# Reading the interface of a minibinder for a DUF4142 protein

The target is a bacterial protein containing a DUF4142 domain, and the sequence used may cover only part of it.

Target sequence: MVLAAVLAASPAFAQEAKEVKEAPQKAKSEKPTDPQIADIALTAHNIDIARGKLALSKTKNSEVKQFAQQMVDDHSAGVKEAVALATRLGVKPEKNATSKSLQDGARKATARLKKESGAKFDRDYIDTEVQYHQAVIDAVKTALIPNAQNKDLKQLLTDAVPTLEGHLQHAKNVQAQLGAKAAK

The site is a mostly helical surface with an adjoining loop, where hydrophobic side chains lie among lysines and arginines. Facing it is a 66-residue minibinder with two helices joined by a loop.

Starting binder: QKEKSAEKRENYLELLESYLQEIVEMLEKMESGDEDGDELAIVELETKVLFLLLFAEEVEKMEKEQ

Predicted structure:
């Protein structure tokens, strides 16, 4: 059963970028626990699944559609892996300030993206994904992996990095394609 | 060993109940329209349901191992 949505303001793109850039620093200064790290990882996956589904519903650009489908598929697989691990460990993900900051930024970005269509939506969605993946990779490498105590959790995060770097490169490739089309 | 197994099962049952409660709360918010059209909330609900299903499977396995 499918249920429905909320809004945010024009500077929300800058706000999400700021909140995502600040997430690694918050995680370092607070030293997140394994339940909190699990919640942060799941939140990051779920944000991109939701944003990818939005893009699939709005875009008519085949390159953007292919990218968005990859985001839904790969991050859904990541959720399944993280849930399976947390279940085996008997660990419940724990809400925290970093996860909340990510959610707040994502809702503002979604409200902005929902108001857009056509080429403006495509550029903004892909620009958002480039900045998001850059910041998430940074957070995983500098804040999550170093603080993960459970060996399997640390390995799960470590194994995710190549996939996330592939996503970033794919987003940058689409970004360049959109820029080339606009110059014509 | 037997005491640790019973404690683990009790912990898993508590987690199962906690996820069920969270799912009910999320559904109530969605029915009230407070989070109308919030795809992130829908995706997060789907994750909670996945937790519920997997924890239920773990409890079932523990029951069969007795």
């Amino acid at each position: 059963m499918v249920l429905a949505a909320v809004l945010a303001a024009s500077p929300a793109f800058a706000q999400e970028a700021k909140e995502v850039k600040e997430a690694p620093q918050k995680a370092k200064s607070e030293k997140p626990t394994d339940p909190q790290i699990a919640d942060i990882a799941l939140t990051a996956h779920n944000i991109d699944i939701a944003r990818g589904k939005l893009a699939l519903s709005k875009t008519k650009n085949s390159e953007v559609k292919q990218f968005a489908q990859q985001m839904v598929d790969d991050h859904s697989a990541g959720v399944k892996e993280a849930v399976a691990l947390a279940t085996r460990l008997g660990v419940k993900p724990e809400k925290n300030a970093t996860s909340k900051s990510l959610q707040d930024g994502a809702r503002k970005a979604t409200a902005r993206l929902k108001k857009e269509s056509g080429a403006k939506f495509d550029r903004d969605y892909i620009d958002t994904e480039v900045q998001y993946h850059q910041a998430v990779i940074d957070a995983v490498k500098t804040a999550l992996i170093p603080n993960a105590q459970n060996k399997d959790l640390k390995q799960l995060l470590t194994d995710a990095v190549p996939t996330l770097e592939g996503h970033l490169q794919h987003a940058k490739n689409v970004q360049a394609q959109l820029g080339a089309k606009a110059a014509k | 060993q037997k005491e640790k197994s019973a404690e683990k099962r009790e912990n898993y049952l508590e987690l199962l109940e906690s996820y069920l409660q969270e799912i009910v709360e999320m559904l109530e918010k969605m029915e009230s329209g407070d989070e109308d059209g919030d795809e992130l909330a829908i995706v997060e609900l789907e994750t909670k349901v996945l937790f519920l299903l997997l924890f239920a499977e773990e409890v079932e396995k523990m029951e069969k191992e007795q």

Binder helix 2 lies along the target's helices, while helix 1 meets the target's loop around Gly90 and Lys92. All structures and binding effects here come from evaluating computer models, not from measurement. Each candidate carries substitutions in the binder and is compared with the parent, the best design so far.

## 1. Positions 30 and 40

Q: What do p.Met30Ile and p.Leu40Gln do?

A: They are predicted to weaken binding. Leu40, in helix 2, packs against target Asn46, Ile47, Ala50 and Gln103, whereas glutamine only grazes that area. Binder Glu44 also stops packing on target Asn46. Position 30, in helix 1, has no lasting target contact either way, so the lost hydrophobic packing at 40 is the likelier cause.

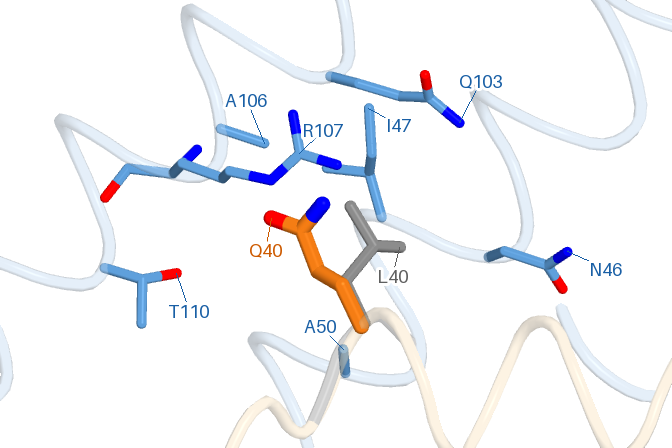
p.Leu40Gln near target Asn46, Ile47, Ala50 and Gln103, with the old side chain gray, the new one orange and target residues blue. Only one of the repeated predictions is pictured each time, with dashes for its possible hydrogen bonds; the text counts only contacts that most of the models share.

## 2. Positions 38, 39 and 51

Q: How does a candidate with p.Asp38Ile, p.Glu39Pro and p.Phe51Asn fare?

A: It ranks far lower, and its pose changes. The binder's loop loses the salt bridge from Asp38 to target Arg107. Pro39 rests on target Lys114, giving up glutamate's contacts with Ala50 and Lys53. Phe51, in helix 2, sits against target Leu42, Val83, Ala86 and Pro93; the small, polar asparagine instead hydrogen-bonds to Asn46. Any of these losses could matter.

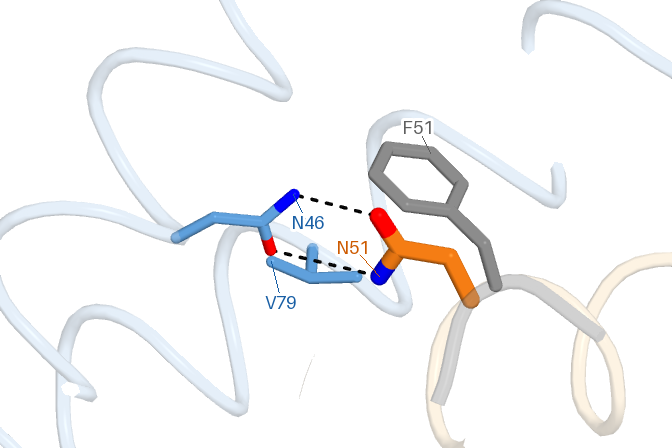
p.Phe51Asn with target Asn46 and Val79, the old binder laid onto the new pose.

## 3. Positions 22, 41 and 50

Q: What follows from p.Glu22Asp, p.Ala41Asp and p.Leu50Tyr?

A: The set is predicted to be harmless, and the parent stays. Asp22 preserves helix 1's salt bridge to target Lys92, Asp41 adds one to Arg107, and Tyr50 packs on Lys80 and Val83 as leucine does. Binder Leu15 and Gly37 lose contact with target Lys92 and Lys114 respectively, perhaps offsetting the gain.

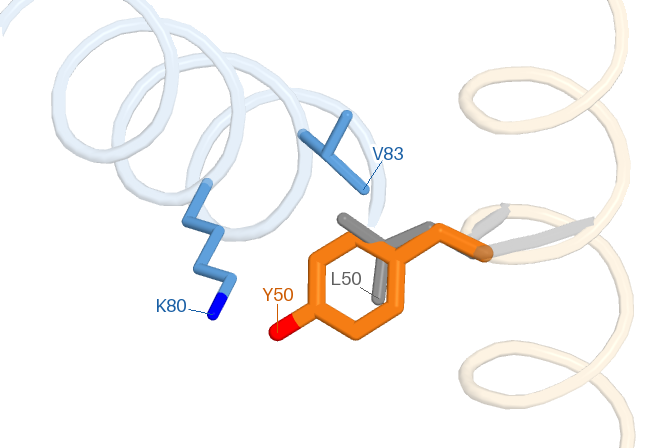
p.Leu50Tyr beside target Lys80 and Val83.

## 4. Positions 19, 43 and 58

Q: Where do p.Tyr19Asp, p.Val43Met and p.Glu58Pro leave the design?

A: It is predicted to bind much more weakly. Asp19 trades packing on target Lys92 for a salt bridge, and Met43 adds target Lys53 to valine's contacts with Asn46, Ile49 and Ala50. Pro58 loses a faint touch on target Thr87, and binder Tyr12 loses part of its hold on Thr87 and Gly90. Proline lacks a backbone NH and may distort helix 2, though its effect is not isolated.

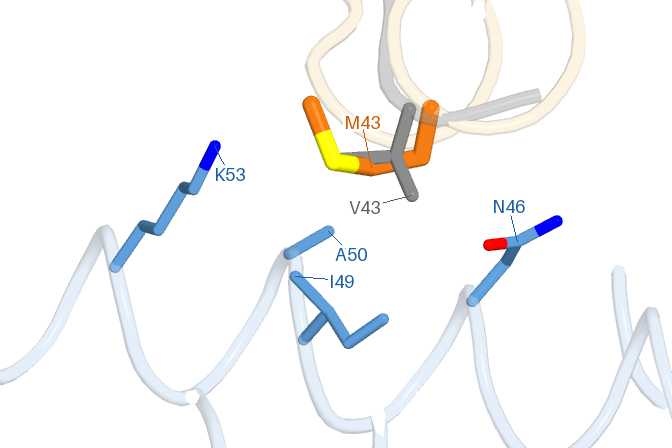
p.Val43Met among target Asn46, Ile49, Ala50 and Lys53.

## 5. Positions 44 and 54

Q: What about p.Glu44Asp and p.Leu54Ile, both in helix 2?

A: The pair is disfavored by the calculation. Asp44 keeps the hydrogen bond to target Gln103 and replaces packing on Asn46 with another. Leu54 covers target Val83, Ala84 and Thr87, but isoleucine reaches only Thr87, and binder Phe55 slips off target Gly90. Branching close to the backbone may suit this patch poorly.

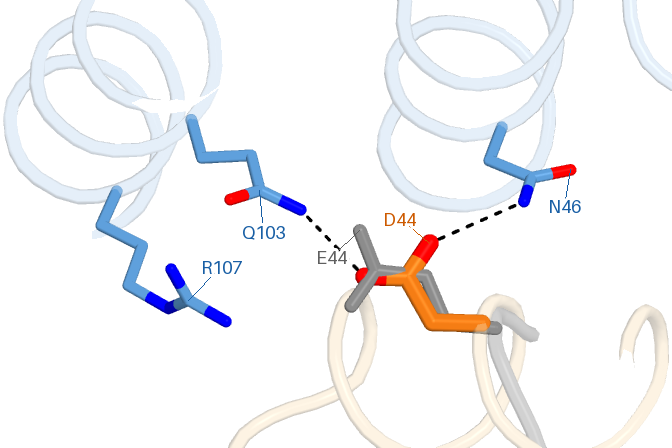
p.Glu44Asp with target Asn46, Gln103 and Arg107.

## 6. Positions 42 and 50

Q: Do p.Ile42Val and p.Leu50Met change the picture?

A: The candidate ranks about level with the parent, which is kept. Neither residue at binder position 42 steadily touches the target. Flexible Met50 retains target Lys80 and Val83 and also reaches Val79, with no evident benefit.

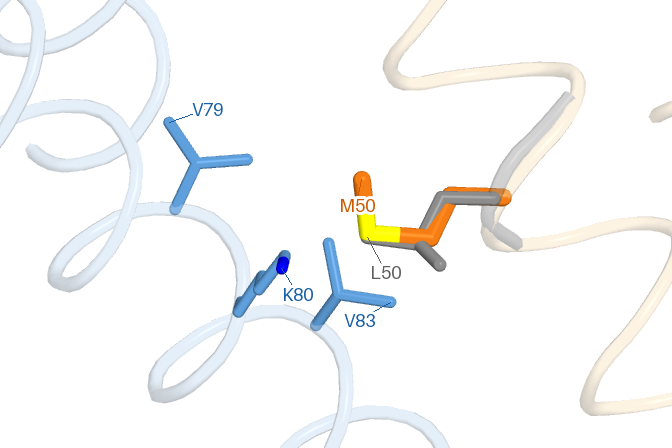
p.Leu50Met against target Val79, Lys80 and Val83.

## 7. Positions 42 and 51

Q: What happens with p.Ile42Ser and p.Phe51Trp?

A: Together they are predicted to be very harmful. Trp51 meets the same target residues as phenylalanine, Ser42 has no steady target contact, and binder Phe55 loses target Gly90. These contacts hardly explain so large a drop. The bigger ring may fit badly, or serine may destabilize helix 2.

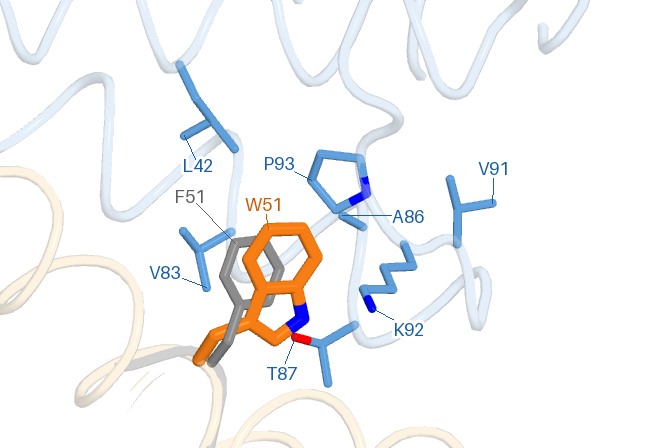
p.Phe51Trp among target Leu42, Val83, Ala86 and Pro93.

## 8. Positions 35 and 50

Q: How are p.Glu35Asp and p.Leu50Lys received?

A: Predicted binding is essentially unchanged, so the parent remains. Position 35, in the binder's loop, stays clear of the target. Lys50 only brushes target Val79 and Val83, and binder Phe55 again leaves target Gly90. Close packing at 50 seems dispensable.

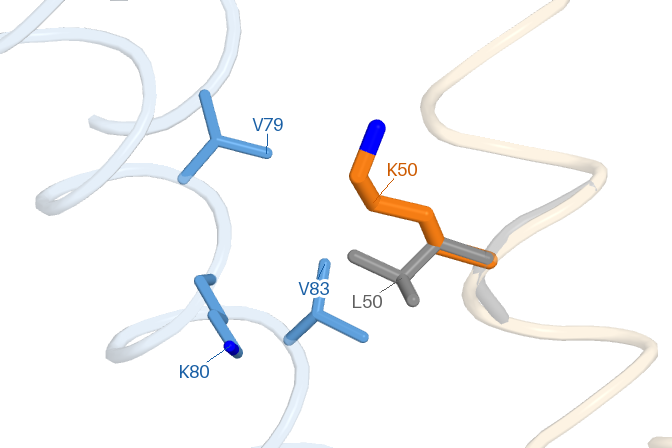
p.Leu50Lys near target Val79, Lys80 and Val83.

## 9. Positions 18 and 19

Q: What comes of p.Ser18Glu and p.Tyr19Phe in helix 1?

A: They are predicted to strengthen binding, and this candidate becomes the parent. Serine's hydrogen bond to target Lys92 becomes a salt bridge from Glu18, while Phe19 packs on that lysine as tyrosine does. Lysine's charged tip and hydrocarbon stem plausibly suit an acid paired with a ring, but the two contributions cannot be separated.

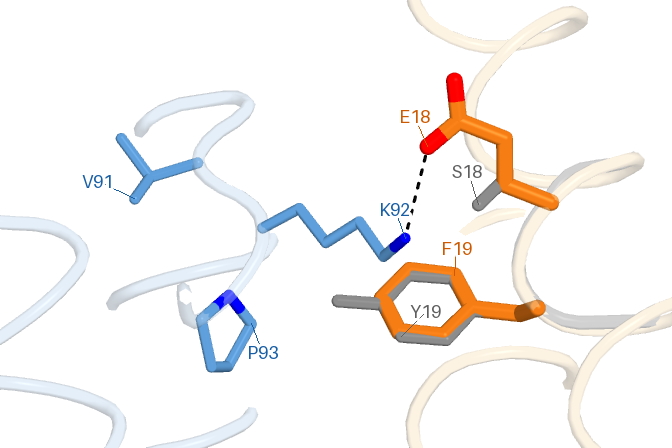
p.Tyr19Phe and p.Ser18Glu beside target Val91, Lys92 and Pro93.

## 10. Positions 38, 40 and 55

Q: How do p.Asp38Pro, p.Leu40Lys and p.Phe55Ile compare with the parent?

A: They are strongly disfavored by the calculation, and the binder cannot be placed reliably. Proline removes the charge that pairs with target Arg107, lysine brings a positive charge to Leu40's packing site, and isoleucine replaces the ring lying on target Thr87 and Gly90. Without a dependable pose, the new contacts are unknown.

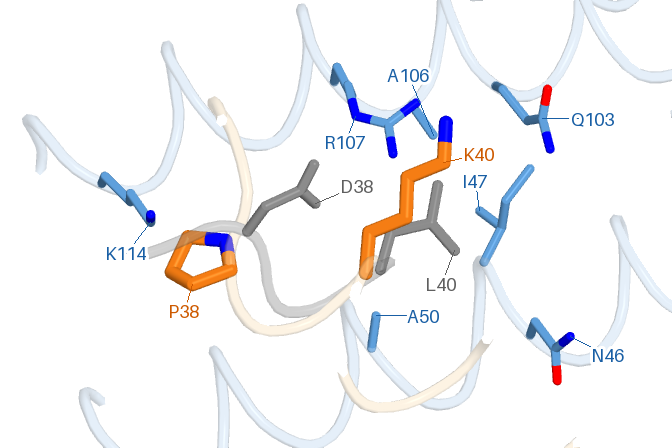
p.Leu40Lys and p.Asp38Pro near target Ile47, Ala50 and Arg107, the candidate laid onto the parent's pose.

## 11. Positions 37, 54 and 55

Q: What is the effect of p.Gly37Ala, p.Leu54Tyr and p.Phe55Leu?

A: The combination is predicted to be neutral and is not carried forward. Ala37, in the loop, loses glycine's backbone hydrogen bond to target Lys114. Tyr54 still covers target Val83, Ala84 and Thr87. Leu55 keeps target Thr87 but loses Gly90, as binder Tyr12 does, while binder Leu40 gains target Arg107. The losses may be minor, or compensated.

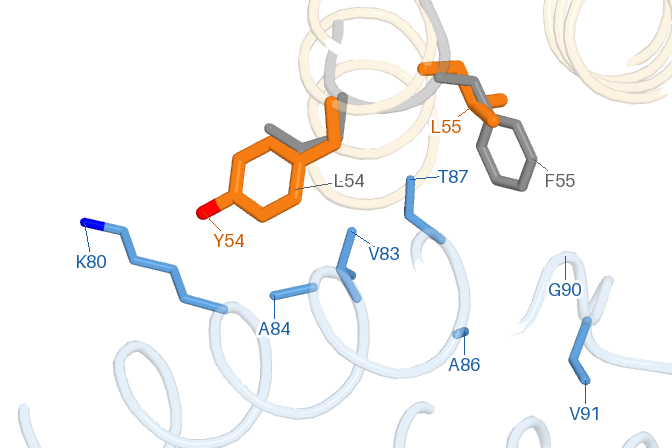
p.Leu54Tyr and p.Phe55Leu by target Val83, Ala84, Thr87 and Gly90.

## 12. Positions 38 and 40

Q: Where does a candidate with p.Asp38Gly and p.Leu40Ser stand?

A: It ranks lower. Gly38 cannot form the salt bridge to target Arg107, and Ser40 reduces leucine's broad packing to a light touch on target Ala50. Binder Gly37, Glu39 and Glu44 lose contacts too, suggesting that this whole end of the interface loosens.

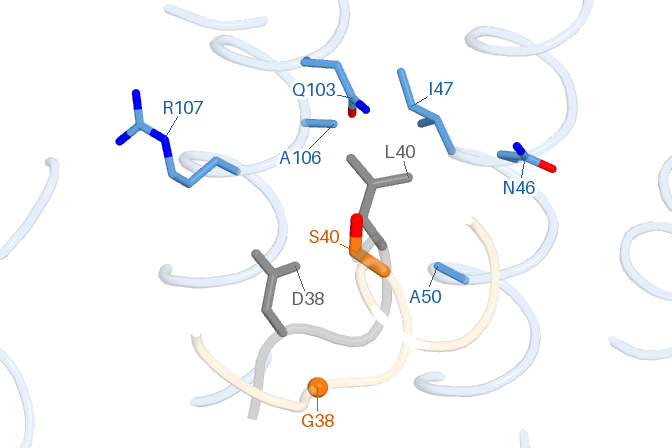
p.Leu40Ser and p.Asp38Gly near target Ala50, Gln103 and Arg107.

## 13. Positions 38, 46 and 50

Q: What do p.Asp38Gln, p.Glu46Met and p.Leu50Ile bring?

A: The candidate is predicted to bind far more weakly, with no trustworthy pose. In the parent, Asp38 pairs with target Arg107 and Glu46, in helix 2, with target Lys53. Neutralizing both acids is a plausible cause. Position 50 accepts other side chains, but isoleucine could still contribute.

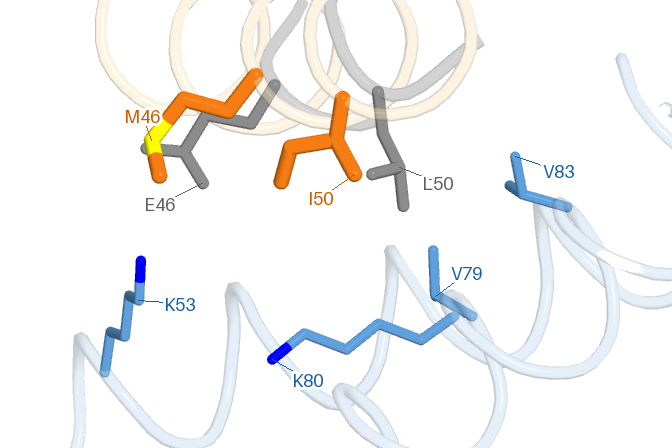
p.Leu50Ile and p.Glu46Met near target Lys53, Lys80 and Val83, the candidate laid onto the parent's pose.

## 14. Positions 5, 15 and 54

Q: How does the design respond to p.Ser5Leu, p.Leu15Ile and p.Leu54Phe?

A: The result is favored by the calculation and becomes the parent. In helix 1, position 5 stays off the target, and Ile15 packs on target Lys92 like leucine. Phe54 keeps target Val83, Ala84 and Thr87, while binder Glu18 loses its salt bridge to target Lys92. The contacts do not explain the gain; a broader ring at 54 or a steadier helix 1 might.

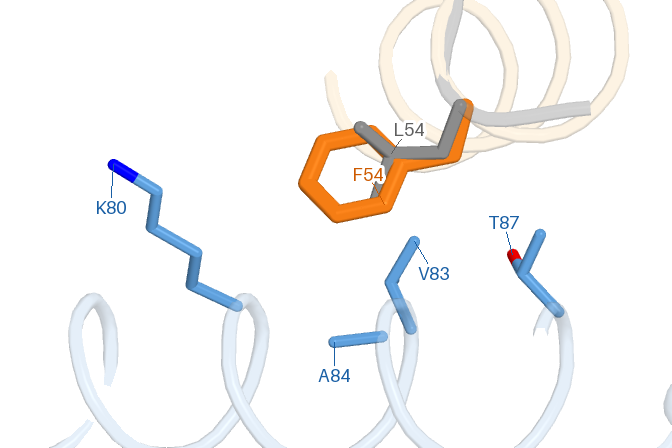
p.Leu54Phe against target Lys80, Val83, Ala84 and Thr87.

## 15. Positions 39, 44 and 56

Q: What results from p.Glu39Asp, p.Glu44Ile and p.Ala56Ser in helix 2?

A: The ranking hardly moves, and the parent is retained. Asp39 exchanges packing on target Ala50 and Lys53 for a salt bridge to Lys114. Ile44 cannot make glutamate's hydrogen bond to target Gln103 and only skims it and Asn46. Position 56 has no steady target contact before or after. Gain and loss may cancel.

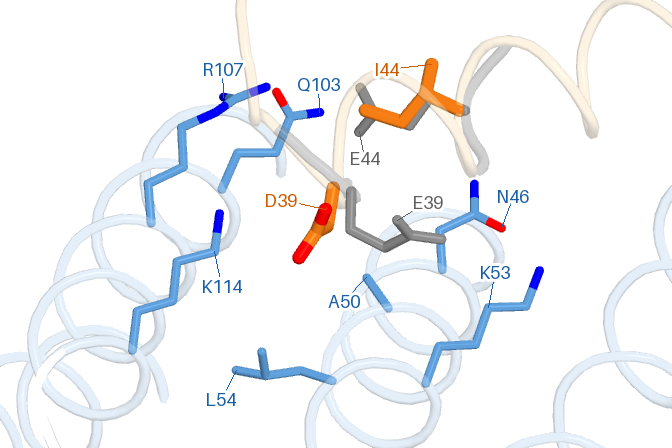
p.Glu39Asp and p.Glu44Ile near target Asn46, Lys53, Gln103 and Lys114.

## What the target wants

The best design is candidate 14, which ranks above the start and has a confidently modelled interface. It carries p.Ser5Leu, p.Leu15Ile, p.Ser18Glu, p.Tyr19Phe and p.Leu54Phe.

Final binder: QKEKLAEKRENYLEILEEFLQEIVEMLEKMESGDEDGDELAIVELETKVLFLLFFAEEVEKMEKEQ

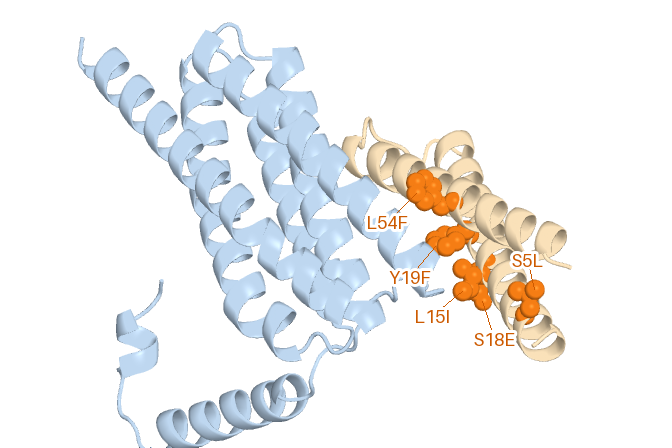
The final complex, with the target pale blue, the binder pale orange and side chains that differ from the start as orange spheres.

The predictions favor a hydrophobic face on binder helix 2: Leu40 and Val43 around target Asn46 and Ala50, Phe51 against Leu42, Val83, Ala86 and Pro93, and a side chain at 54, such as phenylalanine, that spans Val83, Ala84 and Thr87. Around this face they favor acids, with binder Asp38 meeting target Arg107 and Glu46 meeting Lys53. On helix 1, Ile15, Glu18, Phe19 and Glu22 surround target Lys92 with nonpolar surface and negative charge, while Tyr12 hydrogen-bonds to the target's backbone. Binder position 50 is more permissive, accepting tyrosine, methionine or lysine.

Because substitutions come in groups, the cautions are inferences. The predictions argue against polar residues at binder position 40, losing the acid at 38, asparagine or tryptophan at 51, isoleucine at 54, and proline in helix 2.